# Tuning a minibinder for a PqqD family protein

The target is a PqqD family protein from Bacillales, or possibly one domain of it: MKINPYVRTVDEDGEKVLFDTKRGLFYGIDEIGADIWMGIESGLDMDAIFTLMQHKYAGVSRQQLYIDIETFIAELKRSKLIKKR

The starting design is an 87-residue minibinder: SDRILRLFKRMARRNPDPEVRRAARDLLREFFGVEVPETGGEAEVEAADAEFRRTHRLGLITREPIDREAGARAFEALVRASRRAAQ

Predicted starting complex, target first:
Amino acid sequence: MKINPYVRTVDEDGEKVLFDTKRGLFYGIDEIGADIWMGIESGLDMDAIFTLMQHKYAGVSRQQLYIDIETFIAELKRSKLIKKR
Amino acid sequence: SDRILRLFKRMARRNPDPEVRRAARDLLREFFGVEVPETGGEAEVEAADAEFRRTHRLGLITREPIDREAGARAFEALVRASRRAAQ
């Protein structure tokens, strides 16, 4: 998974605003989404992101956390904010 | 959903750097038609933000397309102000 290079970001209090400069679209993501995004920026795969987030969000069930991460990544792909490979 | 507006409003009200606050207010006025006062109403804005965050755990929220060139310029102004504040 790789961030598309035409996406710009601004941080605000642990959340992010993303701007797709190619399509002219703004996206807002919360603190959990920002953590997933930064994991992708760092080159982590799904399993590595899940492992790191289990440690950070221990109060969330493993099943729910996995579903949340998977759902968010699928939405990033659907919106073309990240690409395969 | 209002996540984008809420984030820009939070930048305009709560960012510690006055240049970031100004850039966010300008962006809101220019592209969203929203006026955010420099003072007053902070409690109402904070309460609305807290409720939104409580009810929206994960979110990918899109806004309607705007003129890409104008949007890019306005966003880069905000990015520039944000980077200057971090120095």
């Amino acid at each position: 998974m790789k961030i598309n290079p035409y996406v710009r970001t601004v941080d605000e209090d642990g959340e992010k605003v993303l701007f797709d400069t190619k399509r002219g679209l703004f996206y807002g993501i919360d603190e959990i989404g920002a953590d997933i995004w930064m994991g992708i920026e760092s080159g982590l795969d799904m399993d590595a992101i899940f492992t790191l987030m289990q440690h950070k969000y221990a109060g969330v069930s493993r099943q729910q956390l996995y579903i949340d991460i998977e759902t968010f990544i699928a939405e990033l792909k659907r919106s073309k904010l990240i690409k395969k490979r | 959903s209002d996540r984008i507006l809420r984030l820009f409003k939070r930048m305009a009200r709560r960012n510690p750097d006055p240049e970031v606050r100004r850039a966010a207010r300008d962006l809101l006025r220019e592209f969203f038609g929203v006026e955010v006062p420099e003072t007053g109403g902070e409690a109402e804005v904070e309460a609305a933000d807290a409720e939104f965050r409580r009810t929206h755990r994960l979110g990918l929220i899109t806004r309607e397309p705007i003129d890409r060139e104008a949007g890019a310029r306005a966003f880069e102004a905000l990015v520039r102000a944000s980077r200057r504040a971090a120095q």

The site centres on the target's strands, where Val10, Val17, Phe19 and Phe26 form a hydrophobic face bordered by acidic Glu12, Asp13 and Glu15. Nearby, target Tyr27, Phe72, Glu75, Leu76 and Leu81 outline a pocket. The binder meets the face mainly with its first and fourth helices, while a loop reaches the pocket and a short strand runs along the target's strand edge.

All structures and binding effects here are computed, not measured. Each step mutates the best design so far and is compared with it.

Step 1. Would Met11→Arg hurt the binder's grip on the target? Result: Yes, it is predicted to weaken binding. Met11, in the binder's first helix, rests against target Val10 and Glu12. Arginine might seem a good partner for the glutamate, but the variant has no reliable pose to inspect. Methionine's nonpolar packing may matter more than an added charge.

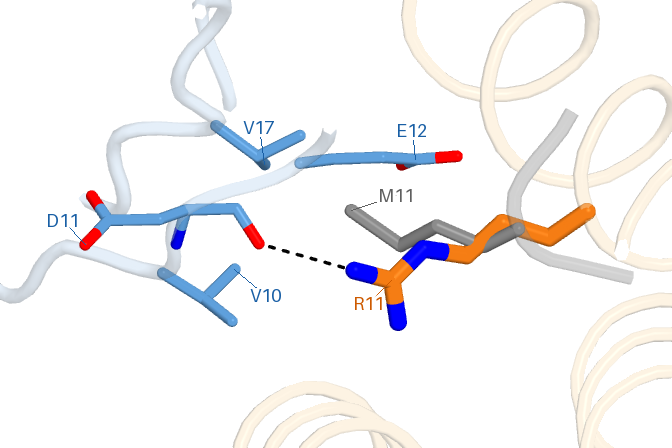
Met11→Arg, with the old side chain in gray, the new one in orange, and target Val10, Asp11, Glu12 and Val17 in blue. These views use one predicted model apiece and draw its polar contacts as dashes; only those that persist from model to model count as bonds in the text.

Step 2. Does His56→Arg affect how the binder binds the target? Result: It doesn't appear to; predicted binding is about the same. The loop histidine only brushes target Asp30, whereas arginine forms a salt bridge with it and leans on target Ile32. Giving up water around the charges may offset those gains. His56 stays.

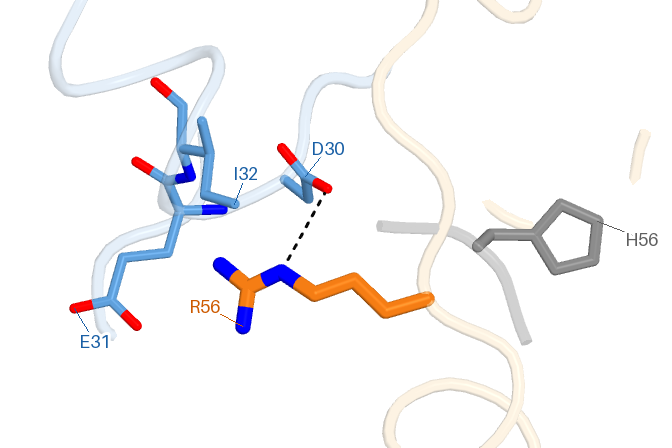
His56→Arg beside target Asp30, Glu31 and Ile32.

Step 3. True or false: Leu58→Pro changes binding very little? Result: False; predicted binding improves, and the mutation is kept. In the binder's loop, leucine contacts target Ile32 and Asp68, while proline retains only Ile32. A backbone hydrogen bond between binder Ile61 and target Gly28 also disappears. These losses don't explain the gain, though proline may stiffen the loop in a useful shape.

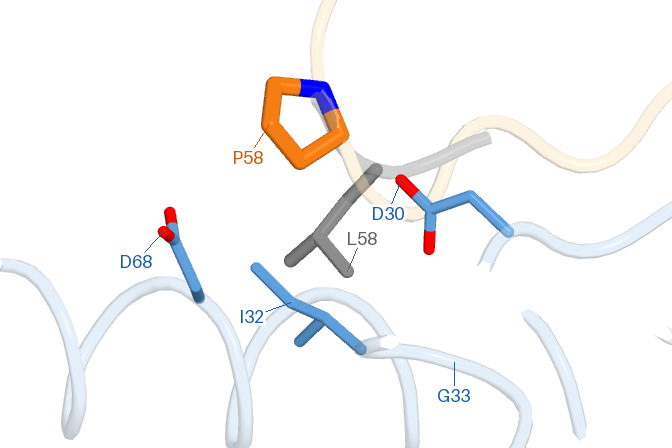
Leu58→Pro near target Asp30, Ile32 and Asp68.

Step 4. Would Glu64→Asp loosen the binder's hold? Result: Yes, modelled binding weakens. Glu64 sits in the binder's strand, just grazing target Gly24 and Leu25. Aspartate keeps the charge, but the variant has no dependable pose. One possible reason is that aspartate is generally less comfortable in a strand.

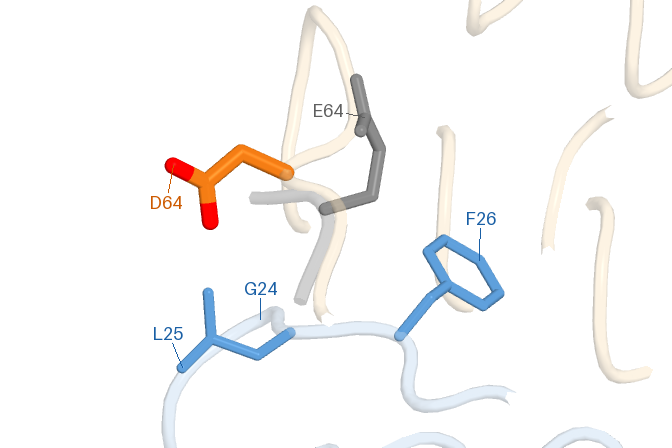
Glu64→Asp alongside target Gly24, Leu25 and Phe26.

Step 5. Does Phe8→Gln/Leu60→Asn affect binding? Result: It seems to: predicted binding weakens sharply. Binder Phe8, in the first helix, lies against target Val17 and Phe26, while loop residue Leu60 at this stage only skims target Gly28 and Ile29. The variant cannot be placed with confidence. Putting a polar amide on the hydrophobic face is a plausible cost, but the two effects cannot be separated.

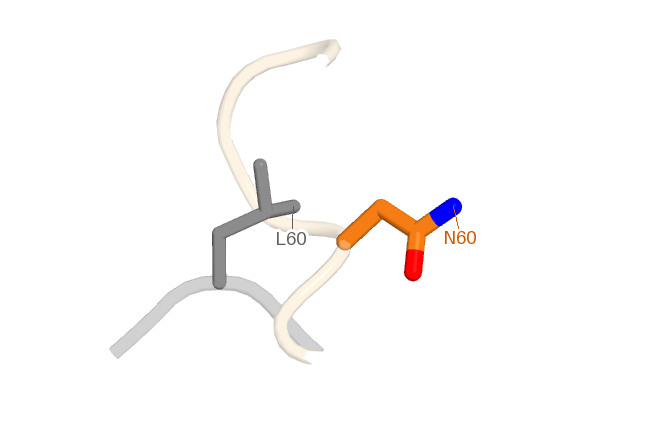
Leu60→Asn, with the variant laid onto the earlier design's pose and no target residue close enough to draw.

Step 6. True or false: Ile66→Glu makes little difference to binding? Result: False; computed binding deteriorates. Neither residue makes steady contact with the target from this loop position. Elsewhere, binder Arg10 trades its salt bridge to target Glu12 for one to Glu15, and binder Phe31 replaces Phe32 against target Phe26. The cost may therefore be indirect.

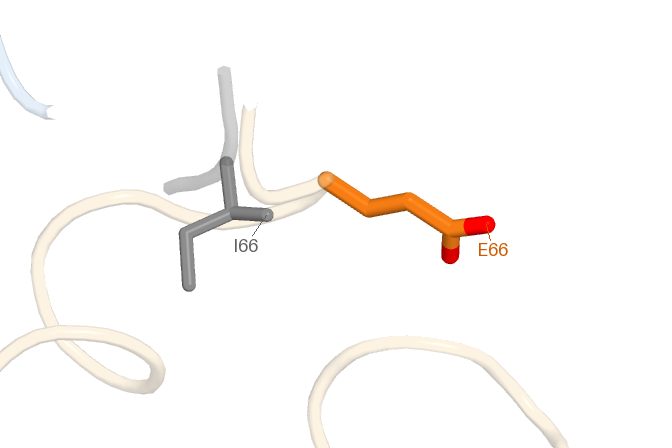
Ile66→Glu, with the old binder laid onto the new pose and no target residue close enough to draw.

Step 7. Would Arg3→Asn hurt the binder's grip? Result: No, it is predicted to improve it, and Asn3 carries forward. In the first helix, arginine touches target Gly28 and Ile29 and hydrogen-bonds to the Gly28 backbone. Asparagine hardly reaches them, and two polar links elsewhere vanish too. The contacts offer no clear explanation, although a shorter side chain might ease crowding at the strand edge.

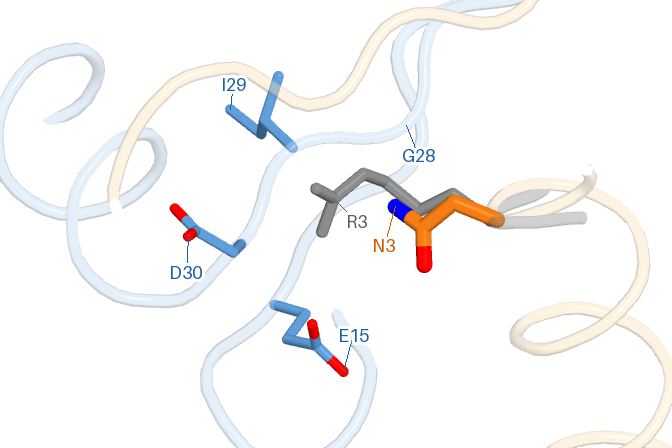
Arg3→Asn near target Glu15, Gly28, Ile29 and Asp30.

Step 8. Does Ile61→Leu/Ile66→Val affect binding? Result: It seems to: predicted binding improves greatly, and both mutations are kept. They flank the binder's strand. Ile61 only grazes target Gly28 and Ile29, but Leu61 settles into the target pocket of Tyr27, Phe72, Glu75, Leu76 and Leu81. Where Ile66 has no steady contact, Val66 meets target Phe19 and Phe26 and forms a backbone hydrogen bond with target Gly24. The pair appears to pin down both ends of the strand, though neither can be credited alone.

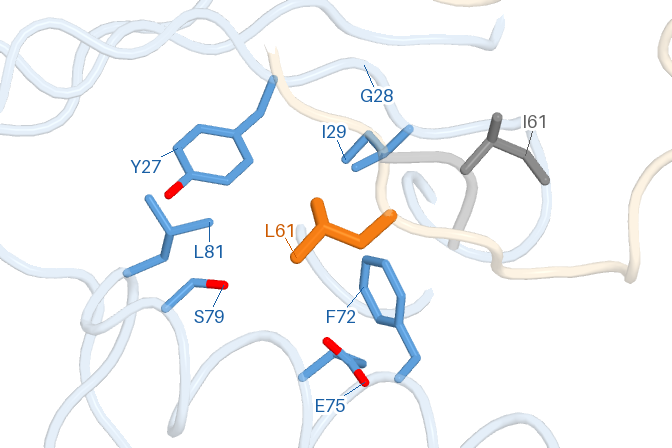
Ile61→Leu among target Tyr27, Phe72, Glu75 and Leu81.

Step 9. True or false: Phe8→Ile changes binding very little? Result: False; modelled binding deteriorates badly. The binder's phenylalanine spans target Val17 and Phe26, whereas isoleucine scarcely reaches Val17. Binder Met11 also loses contact with that valine. Being hydrophobic is apparently not enough here without the ring's reach and flat surface.

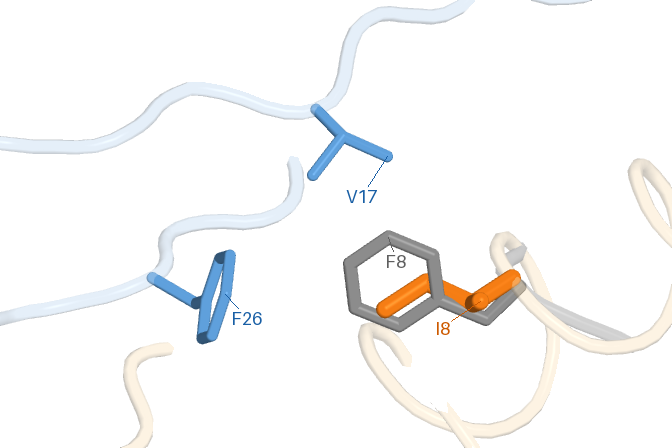
Phe8→Ile facing target Val17 and Phe26.

Step 10. Would Phe8→Tyr weaken the binder's hold? Result: Yes, binding is expected to suffer. Tyrosine preserves the contact with target Val17 but loses Phe26, and a new hydrogen bond from binder Asn15 to target Glu12 does not compensate. The ring probably does part of the job, while its hydroxyl fits poorly in nonpolar surroundings.

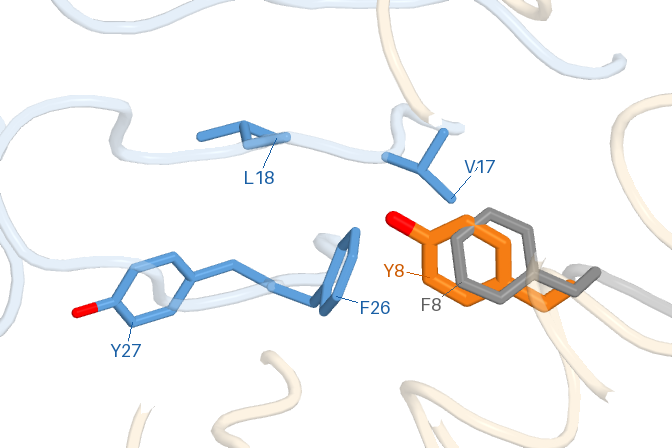
Phe8→Tyr with target Val17, Leu18, Phe26 and Tyr27.

Step 11. Does Arg10→His affect binding? Result: It seems to: computed binding weakens. From the first helix, Arg10 forms salt bridges with target Glu12 and Glu15 and hydrogen-bonds to the Glu12 backbone. Histidine still touches and hydrogen-bonds to Glu12, but makes neither salt bridge. This acidic border likely prefers a long, positive side chain to a shorter, mostly neutral one.

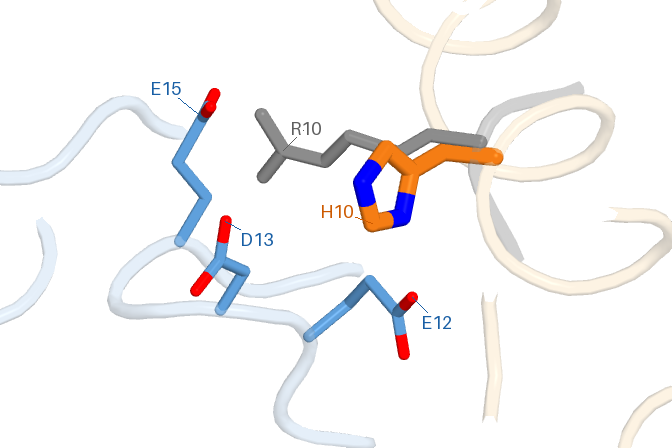
Arg10→His beside target Glu12, Asp13 and Glu15.

Step 12. True or false: Pro65→Leu leaves binding much as it is? Result: False; predicted binding falls steeply. Both residues contact target Leu25 from the binder's strand. The losses lie elsewhere, between binder Phe31 and target Phe26 and between binder Phe75 and target Leu18. Proline may set a backbone shape that positions other parts of the binder.

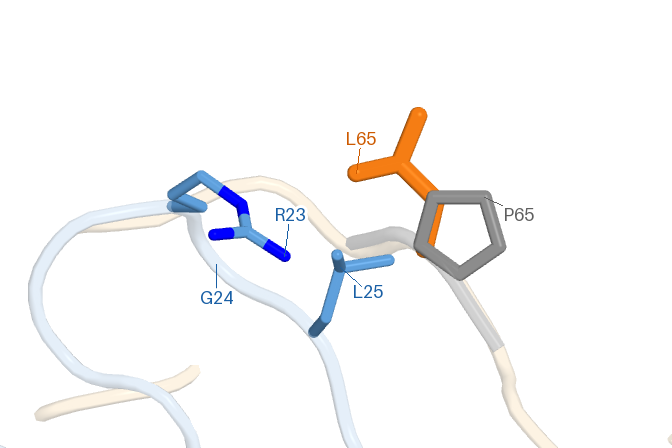
Pro65→Leu near target Arg23, Gly24 and Leu25.

Step 13. Would Pro65→Asp hurt the binder's grip? Result: Yes, it is predicted to weaken binding. Aspartate also keeps the contact with target Leu25, and binder Phe75 again parts from target Leu18. A cost with both charged and nonpolar replacements suggests that proline's constrained backbone is what matters.

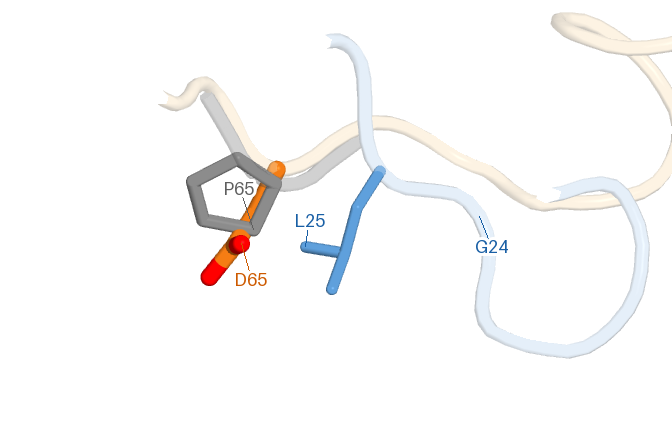
Pro65→Asp next to target Gly24 and Leu25.

Step 14. Does Asn15→Trp/Leu60→Pro affect binding? Result: It seems to: modelled binding becomes far weaker. Both loop residues make only glancing contact beforehand, Asn15 with target Glu12 and Leu60 with target Gly28, Ile29 and Asp30. No trustworthy pose emerges for the variant. Tryptophan might crowd its surroundings, or proline might distort the loop beside binder Leu61, but neither is tested alone.

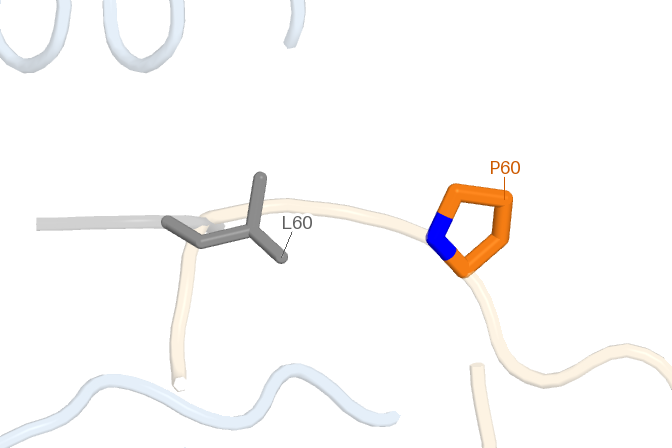
Leu60→Pro, with the variant laid onto the earlier design's pose and no target residue near enough to show.

Step 15. True or false: Phe75→Ile has little effect on binding? Result: False; computed binding deteriorates sharply. From the fourth helix, Phe75 covers target Arg8, Thr9, Val10, Val17, Leu18, Phe19 and Phe26. Isoleucine holds on to just Phe19 and Phe26. New polar links appear elsewhere, but they seem a poor substitute for the ring's broad coverage.

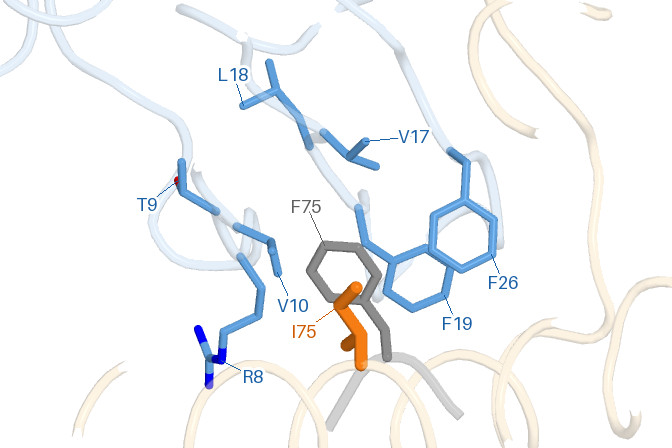
Phe75→Ile over target Arg8, Val10, Val17, Phe19 and Phe26.

Step 16. Would Pro65→Ile loosen the binder's hold? Result: Yes, predicted binding is much weaker. Isoleucine touches target Tyr27 as well as Leu25, but binder Leu7 loses target Gly28 and binder Leu27 loses target Phe26. Even a residue that usually suits strands fails to replace proline, again pointing to backbone geometry.

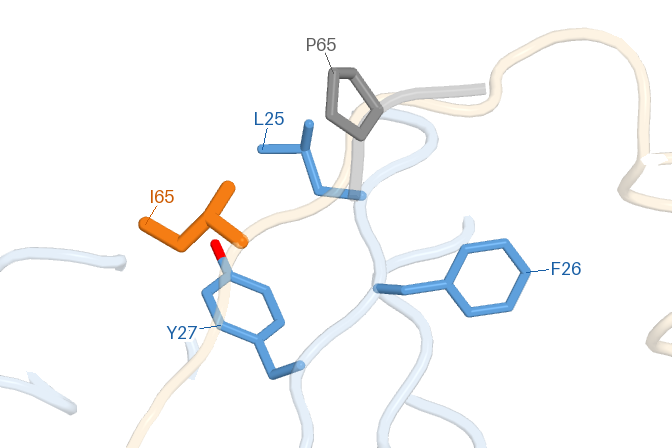
Pro65→Ile with target Leu25, Phe26 and Tyr27, the old binder laid onto the new pose.

Step 17. Does Gly59→Val/Glu64→Met affect binding? Result: It seems to: modelled binding drops a long way. The backbone of binder Gly59, in the loop, hydrogen-bonds to target Asp30, and that of Glu64 now pairs with the backbone of target Phe26. Both replacements make only faint contact, and binder Thr62 loses a hydrogen bond to target Gly28. Disturbed strand pairing is a likely cause, though either mutation could be responsible.

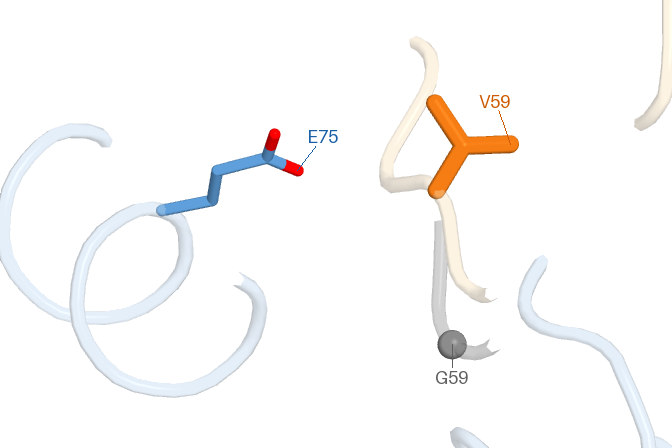
Gly59→Val near target Glu75, the old binder laid onto the new pose.

Step 18. True or false: Leu61→His changes binding very little? Result: False; predicted binding deteriorates severely. Histidine gives up leucine's packing in the target pocket around Tyr27 and Phe72 and makes a backbone hydrogen bond to target Gly28 instead. Binder Gly59 and Thr62 lose their hydrogen bonds to target Asp30 and Gly28. The largely nonpolar pocket seems ill suited to a polar ring, and the loop appears to shift with it.

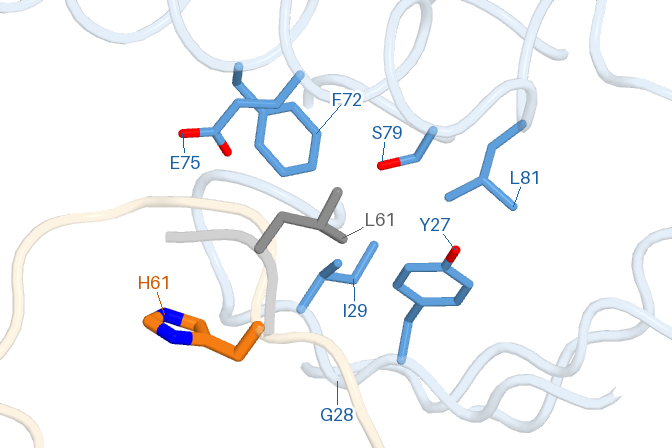
Leu61→His among target Tyr27, Gly28, Phe72, Glu75 and Leu81.

Step 19. Would Phe31→Val hurt the binder's grip? Result: No, it is predicted to improve it, and the mutation is kept. Phe31, in the second helix, rests on target Phe26. Valine hardly touches that ring, and binder Phe32 takes over. Binder Leu7 and Leu27 lose contacts with target Gly28 and Phe26, but binder Asp49 no longer sits close to the like-charged target Glu15. A better aromatic fit or less repulsion could explain the gain.

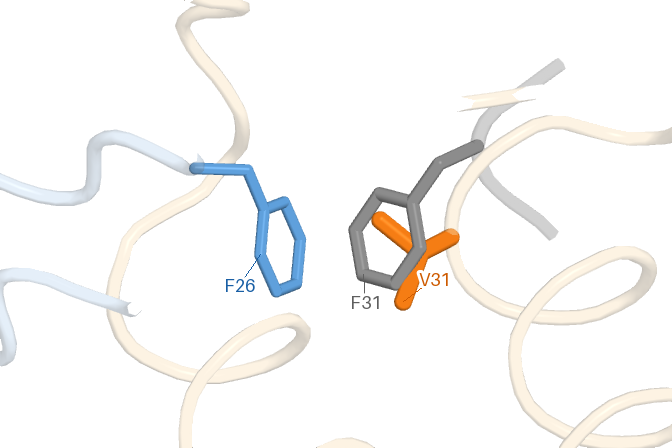
Phe31→Val beside target Phe26.

The best design overall carries Arg3→Asn/Phe31→Val/Leu58→Pro/Ile61→Leu/Ile66→Val. It is predicted to bind far better than the start, and its interface is modelled with confidence.

Its sequence is: SDNILRLFKRMARRNPDPEVRRAARDLLREVFGVEVPETGGEAEVEAADAEFRRTHRPGLLTREPVDREAGARAFEALVRASRRAAQ

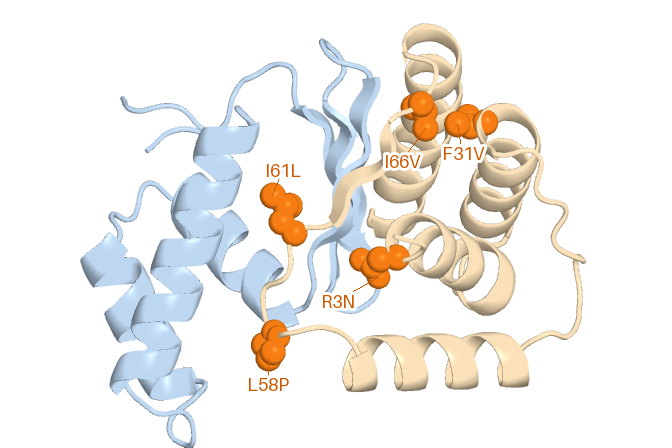
The whole final complex, with the target in pale blue, the binder in pale orange and the side chains that differ from the start as orange spheres.

What does this target want from a binder? On its hydrophobic face, the predictions favor phenylalanine at binder positions 8 and 75, supported by Met11. A smaller residue is preferred at 31, with neighbouring Phe32 meeting target Phe26. The pocket around target Tyr27 and Phe72 favors leucine at binder position 61, and the acidic border of target Glu12 and Glu15 favors arginine at binder position 10.

The predictions also favor a backbone that follows the target's strand edge, with hydrogen bonds from binder Gly59, Thr62, Glu64 and Val66, prolines at 58 and 65, and a short asparagine nearby at 3. They argue against shrinking either anchoring phenylalanine, adding polar groups at 8 or 61, putting arginine at 11, removing the charge at 10, or replacing Pro65. Extra contacts alone are a poor guide: an added salt bridge can leave predicted binding unchanged, and several favored mutations touch the target less than the residues they replace.